Substitutions in a nanobody against a Dyadobacter response regulator

The target is a response regulator transcription factor from an unclassified Dyadobacter, and the sequence used may be just one domain of it.

Target sequence: MFTKREHEVLMLIGKGYNSAVIAEKLFISLETIRKHRANINKKLRQLGAEDVKLNVFAIRYANLNRSTT

The binder is a 126-residue nanobody, numbered sequentially along its chain rather than by an antibody scheme.

Starting binder sequence: QVQLVESGGGLVQAGGSLRLSCAASGRTVVIYGMGWFRQAQGKEREFVATIFFVVRKTYYTNSVKGRFTISRDDATNTVYLQMNSLKPEDTAIYYCAAADGLDLRKYSRADFYAYWGQGTQVTVSS

Here is the predicted structure of the unmutated complex.
């Protein structure tokens, strides 16, 4: 499953923010965001979901995490 | 946490159709997929079909491909199993199951699904 930081990154990607804005919002470097994105993609491959692009996954992930409350 | 309520079971003649519904309710837990398992008398519970929401993939056990269709209504948070061309061998208690994980490789494993409904009886007479 995704780490707390990976979840935060996914939610922000799903809201349409680019990596530079995400880095600013989370008070971390652009390189740290790139590492989180790479780790998320690795997990998607390990979970059998590699055919879904990260941005599409993140949009759907963010929508699902809002609608279950 | 999450409650699953099945409906739509019943008695039907061979060749007939039934539509099962599973409504998910509750708070605080994200459900990434929902599916159906069935258990015939004296047998182990077996996988029937599942649908994953984020990746939009469906999976079926071989014996139901072409006859059963799983679908989701996002507006009502309900998953359906349309069962056509029913056979006596389809007679079983059908259980709705929900997964809070994303490992698509585990779609047919009962232990992948954290939440279960009470079951609905489907009986197909010859």
């Amino acid at each position: 499953m995704f780490t707390k930081r990976e979840h935060e990154v996914l939610m922000l990607i799903g809201k349409g923010y680019n990596s530079a804005v995400i880095a600013e919002k989370l008070f971390i470097s652009l390189e740290t965001i790139r590492k989180h994105r790479a780790n998320i993609n690795k997990k998607l491959r390990q979970l059998g979901a590699e055919d879904v692009k990260l941005n599409v996954f993140a949009i759907r992930y963010a929508n699902l995490n809002r609608s279950t409350t | 946490q999450v409650q699953l309520v099945e409906s739509g079971g019943g008695l039907v003649q061979a060749g007939g159709s039934l539509r099962l519904s599973c409504a998910a309710s509750g708070r605080t837990v994200v459900i990434y997929g929902m599916g159906w398992f069935r258990q015939a008398q004296g047998k182990e519970r077996e996988f029937v079909a599942t649908i994953f929401f984020v990746v939009r993939k469906t999976y079926y056990t071989n014996s139901v491909k072409g006859r059963f269709t799983i679908s989701r209504d996002d507006a009502t948070n309900t998953v359906y199993l349309q069962m056509n061309s029913l056979k006596p061998e389809d007679t079983a208690i059908y259980y709705c199951a929900a997964a809070d994980g994303l490992d698509l490789r585990k779609y047919s494993r009962a232990d992948f699904y954290a939440y279960w409904g009470q079951g609905t009886q489907v009986t197909v007479s010859s």

The site on the target takes in the N-terminal M1 and F2, the end of a helix at R45 to L47, a loop from G48 to V52, and a helical face bearing F57, R60, Y61, L64 and N65. At the start, the binder's CDR1 lies near the C-terminal end of that face, CDR2 spans the face and the loop, and CDR3 sits around L47. Each step alters the parent, meaning the best design so far. All structures and effects here are computed, and none is confirmed by experiment.

How would L104V change the interaction with the target, given that the binder's L104, in CDR3, rests on the target's A49 and forms a backbone-to-backbone hydrogen bond with L47? It is predicted to strengthen it greatly. Valine keeps the hydrogen bond and lies against G48 instead. New contacts also appear between the binder's V55, L102 and R105 and the target's A49, L47 and G48, respectively. The shorter side chain probably lets the binder settle closer to this loop. L104V is carried forward.

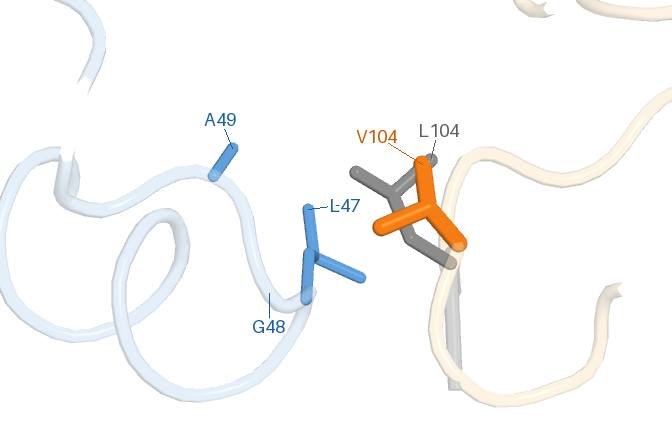
L104V beside the target's L47, G48 and A49, with the old side chain in gray, the new one in orange and target residues in blue. Each close-up shows one of several predicted models, with close polar atoms joined by dashes; only those that persist from model to model count as bonds in the text.

In CDR3, the binder's L102 nestles against the target's F2 and L47. Does L102F give better affinity than the parent has? No, the predicted affinity is much poorer. Phenylalanine retains both partners and reaches the target's F57 too, so an added contact need not be a gain. A broad, rigid ring may fit this hydrophobic patch less well than leucine does. The parent stays.

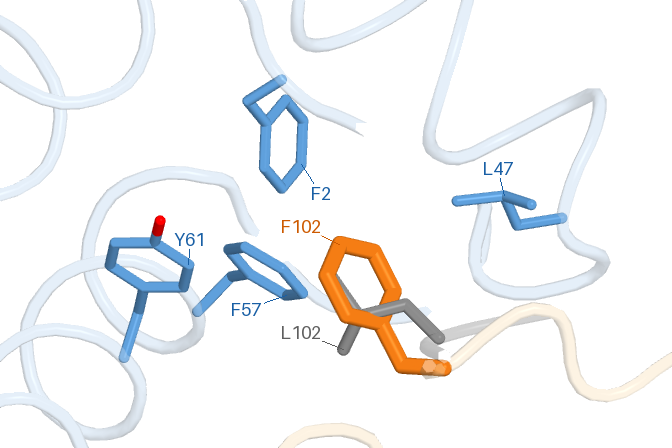
L102F with the target's F2, L47, F57 and Y61.

What verdict would you give I31M, at a CDR1 residue that only grazes the target's L64? Unfavourable, as modelled binding goes down. Methionine makes the same marginal contact, so the contacts do not explain the loss. The branched isoleucine may help hold the shape of CDR1, and it is kept.

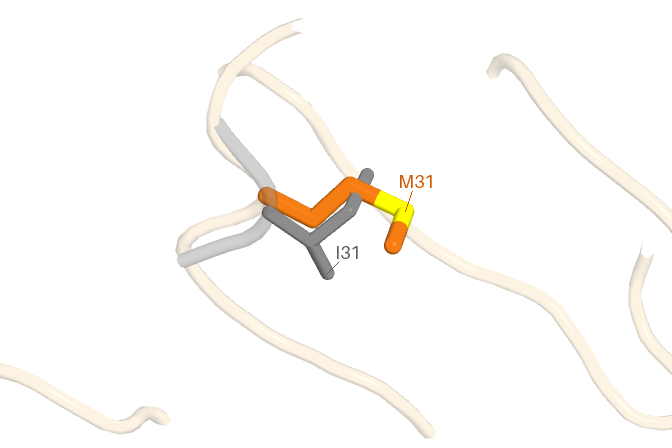
I31M, with no target residue near enough to be drawn.

The binder's R56, in CDR2, lies against the target's R60, bringing two positive charges together. Is R56S a help, a hindrance or neither? It is a large hindrance to predicted binding. Serine removes the like-charge pairing and hydrogen bonds to R60, but gives up the packing. Arginines can stack despite their charge, and that broad contact may be worth more than one hydrogen bond. R56 stays.

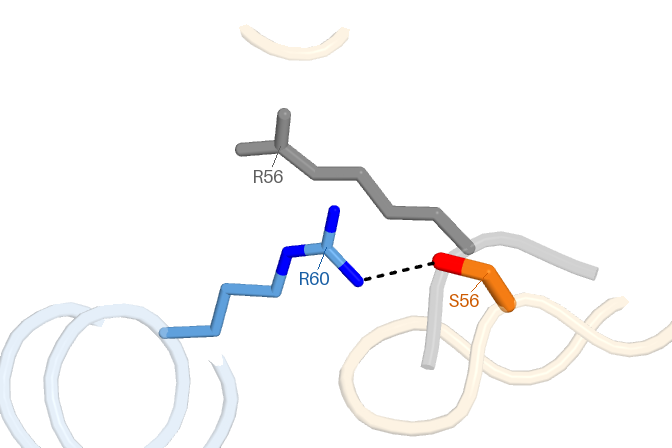
R56S next to the target's R60.

How would V55T change the interaction, when the binder's V55, in CDR2, sits against the target's A49 and V52? It likely would not change it, as the two designs are predicted to bind about equally. Threonine touches the same pair. It has nearly the shape of valine, which suggests that the spot tolerates a hydroxyl if the size is preserved. The parent keeps valine.

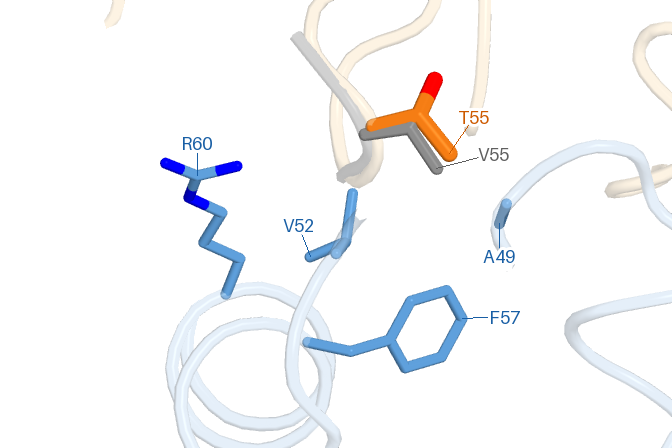
V55T among the target's A49, V52, F57 and R60.

The binder's R27, in CDR1, brushes the target's T69, while its V54, in CDR2, leans on the target's F57 and makes a backbone hydrogen bond to R60. Do R27S and V54G together improve on the parent's affinity? No, the computed affinity is far poorer. Serine finds no lasting partner, and glycine keeps the hydrogen bond but loses F57. Lost hydrophobic packing and a floppier loop are plausible causes, though the two substitutions cannot be separated. Neither is kept.

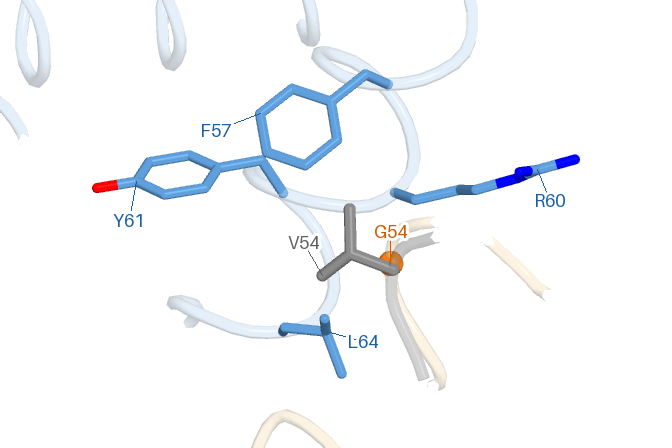
V54G facing the target's F57, R60, Y61 and L64.

What is the verdict on V29H with R105Y? The binder's V29, in CDR1, hardly meets the target's T68, whereas its R105, in CDR3, lies along Q46, L47 and G48 and hydrogen bonds to the Q46 backbone. The pair is very unfavourable, with predicted binding falling steeply. The variant has no reliably modelled placement, so its contacts cannot be read. Arginine is well suited to the exposed carbonyls at a helix end, and tyrosine may be a poor replacement, but V29H could also contribute. Both are dropped.

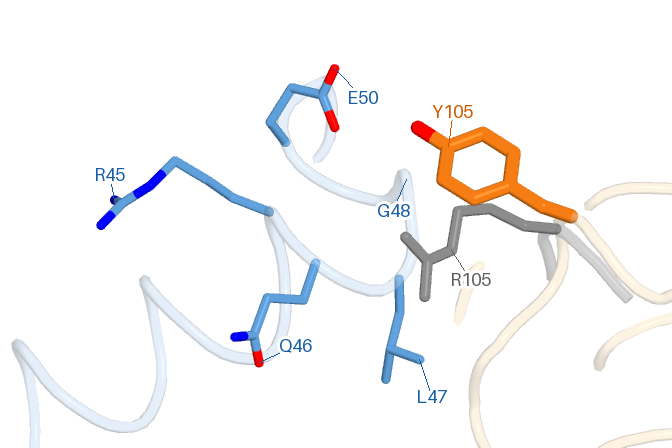
R105Y near the target's R45, Q46, L47, G48 and E50.

In CDR1, the binder's Y32 packs against the target's Y61 and L64 and hydrogen bonds to N65. Would Y32W help, hinder or do neither? It is expected to hinder binding severely. The complex can no longer be modelled with confidence. Tryptophan is aromatic too, but it is bulkier and lacks the hydroxyl, so it probably cannot reproduce tyrosine's fit. Y32 stays.

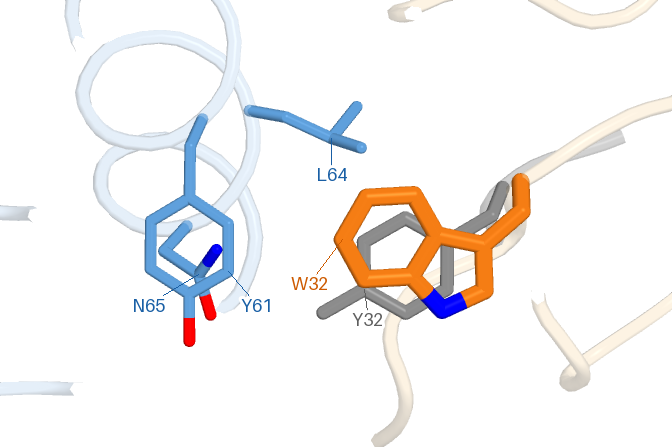
Y32W with the target's Y61, L64 and N65.

How would Y32D and V54I together change the interaction? They replace the binder tyrosine that meets the target's Y61, L64 and N65, and the valine that touches F57 and bonds through its backbone to R60. They are predicted to weaken it greatly, and no dependable binding arrangement emerges. Putting a small, charged aspartate against a largely hydrophobic surface is a likely cost, but this step cannot say what V54I does alone. The parent is unchanged.

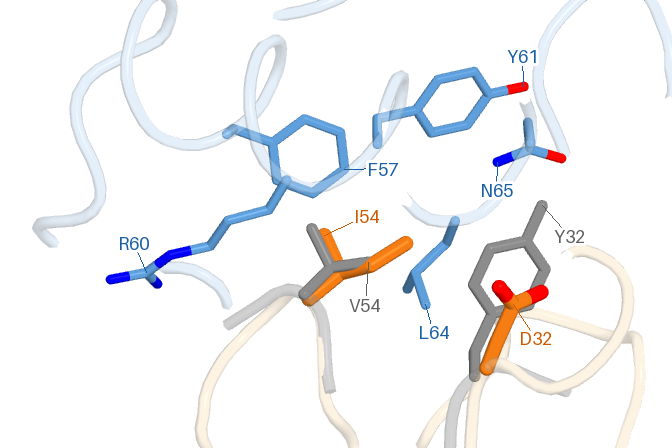
V54I and Y32D with the target's F57, R60, Y61, L64 and N65.

The binder's K57, in CDR2, forms a salt bridge with the target's D51 and a hydrogen bond to the G48 backbone, and its L102 touches F2 and L47. Does K57N with L102F give better affinity? No, modelled affinity is much poorer. Asparagine loses both polar links and only skims G48, phenylalanine again adds the target's F57, and the binder's R105 stops packing against G48. Losing the salt bridge may hurt, but L102F alone already brings a large predicted loss, so the share of K57N is unknown. Neither is kept.

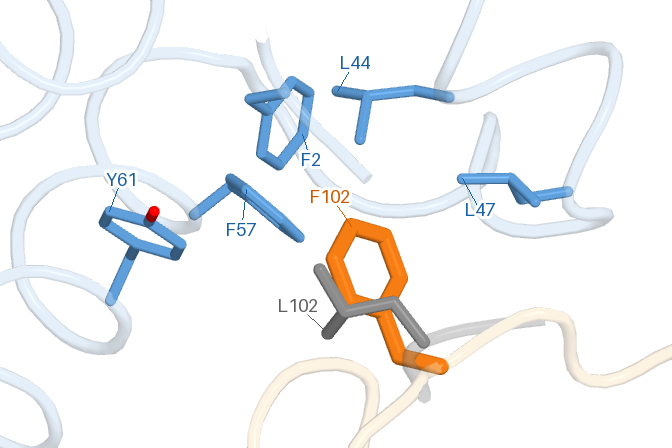
L102F amid the target's F2, L44, L47, F57 and Y61.

What verdict does D103N earn, at a CDR3 aspartate that rests on the target's L47? Favourable, as predicted binding goes up. Asparagine keeps that contact, and the binder's R105 gains a salt bridge with the target's E50. Removing a negative charge may free R105 to reach E50, or ease repulsion from the acidic target loop, with little change in shape. D103N joins L104V in the parent.

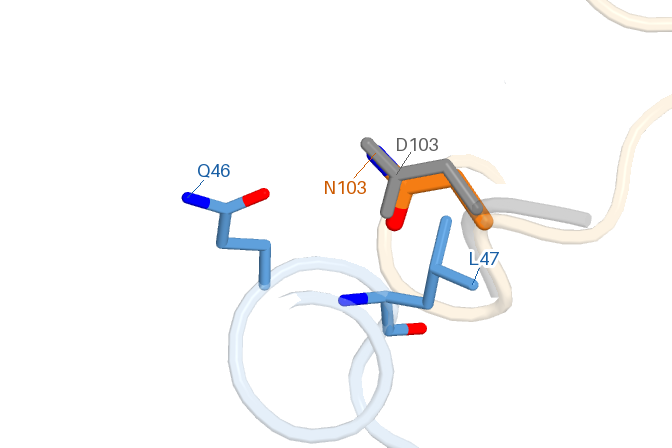
D103N beside the target's Q46 and L47.

Is V55I a help, a hindrance or neither, with the binder's V55 still lodged against the target's A49 and V52? It is a hindrance to computed binding. Isoleucine touches the same two residues and gains no others. Since the similarly sized threonine is tolerated, the extra carbon probably crowds a snug space. Valine stays.

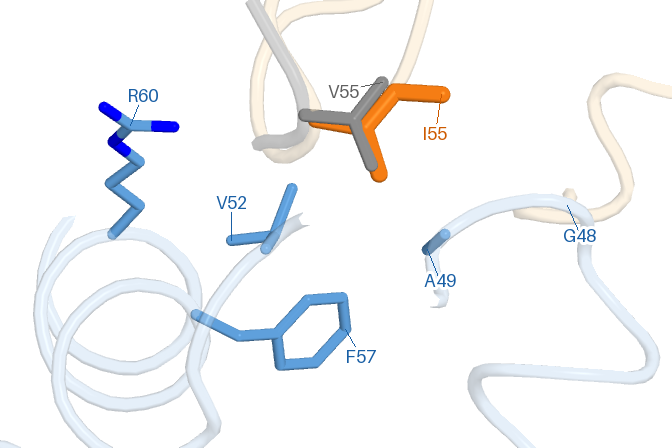
V55I among the target's G48, A49, V52, F57 and R60.

The binder's V30, in CDR1, touches the target's L64, N65 and T68, and in this parent its L102 touches F2, L47, F57 and Y61. How would V30M with L102F change the interaction? The prediction is a much weaker one. Methionine holds on to N65 alone, while phenylalanine adds M1 and L44 and loses Y61. The ring may again fit poorly, and the longer methionine may sit less neatly than valine, though its separate effect is unknown. Both are set aside.

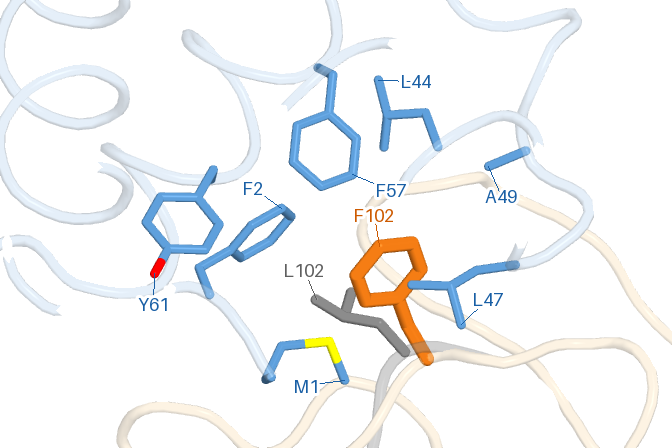
L102F surrounded by the target's M1, F2, L44, L47, A49, F57 and Y61.

Does Y32T give better affinity than the parent, whose Y32 lies on the target's Y61 and L64 and hydrogen bonds to N65? No, the expected affinity is far poorer, and the binder's position becomes uncertain in the model. Threonine has a hydroxyl, but is probably too short to deliver it to N65 or to cover the surface that the ring does. Tyrosine is retained.

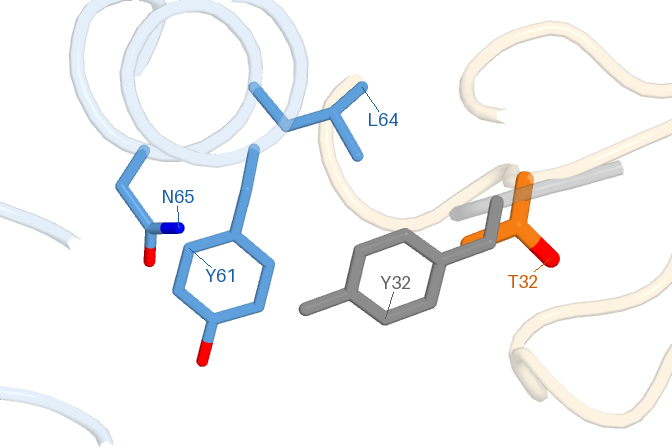
Y32T with the target's Y61, L64 and N65.

The binder's R27 makes only glancing contact with the target's T68 and T69, and its V54 touches F57 and keeps its backbone hydrogen bond to R60. What is the verdict on R27Q with V54I? Favourable, with a rise in predicted binding. Glutamine has no consistent partner. Isoleucine preserves the hydrogen bond and spreads across the target's F57, R60, Y61 and L64, while the binder's L102 gives up F57. Fuller coverage of this helical face is a plausible reason, although neither substitution is tested alone. The result also suggests that Y32D drives the loss in the earlier pairing with V54I. R27Q and V54I are both carried forward.

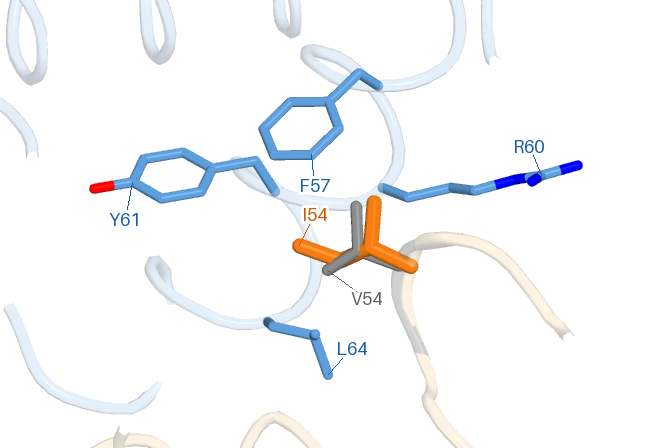
V54I against the target's F57, R60, Y61 and L64.

Would Y32N with L102F help, hinder or do neither, where the binder's Y32 engages the target's Y61, L64 and N65 and its L102 meets F2 and L47? They hinder predicted binding greatly. Asparagine keeps only a faint touch on L64, and phenylalanine adds Y61 to its partners. Both positions have responded badly to single substitutions, so each may contribute. The parent stands.

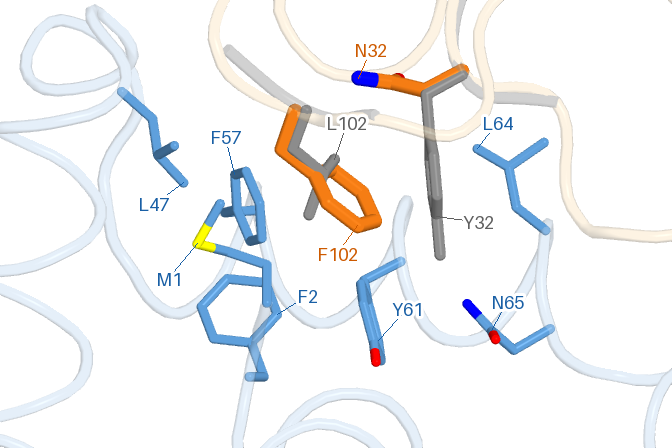
L102F and Y32N with the target's M1, F2, L47, F57, Y61, L64 and N65.

The best design overall carries R27Q, V54I, D103N and L104V. Its interface is modelled with confidence, and it is predicted to bind far better than the starting design.

Final binder sequence: QVQLVESGGGLVQAGGSLRLSCAASGQTVVIYGMGWFRQAQGKEREFVATIFFIVRKTYYTNSVKGRFTISRDDATNTVYLQMNSLKPEDTAIYYCAAADGLNVRKYSRADFYAYWGQGTQVTVSS

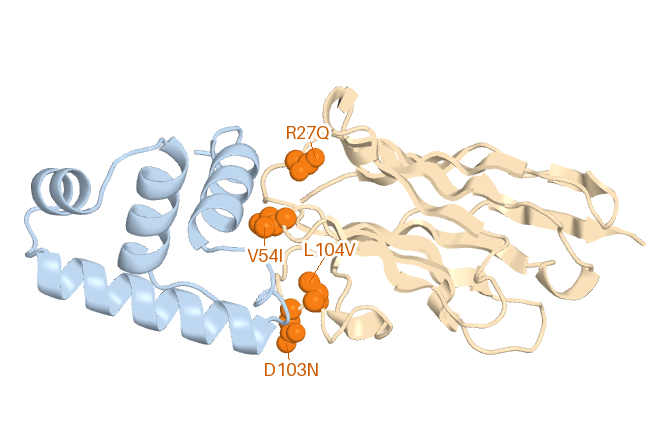
The whole final complex, with the target in pale blue, the binder in pale orange and the side chains that differ from the start as orange spheres.

What does this target want from a binder? On its helical face, the predictions favor tyrosine at binder position 32, packing on Y61 and L64 and hydrogen bonding to N65. Hydrophobic side chains at binder positions 30, 53 and 54 fill out that face, with isoleucine at 54 favored in combination with Q27. Arginine at binder position 56 is preferred to serine beside the target's R60, despite the like charges.

Around the target's loop, the predictions favor compact side chains: valine or threonine at binder position 55, and valine at 104, whose backbone bonds to L47. They favor leucine at binder position 102 against F2 and L47, and neutral asparagine at 103. The best design also pairs its K57 with the target's D51 and its R105 with E50, though neither is replaced on its own. The changes to avoid, on these predictions, are replacing the binder's Y32, adding bulk at 55 or 102, putting methionine at 31, and removing the side chain at 54 or the positive charges facing the loop, with the last two judged only from paired substitutions.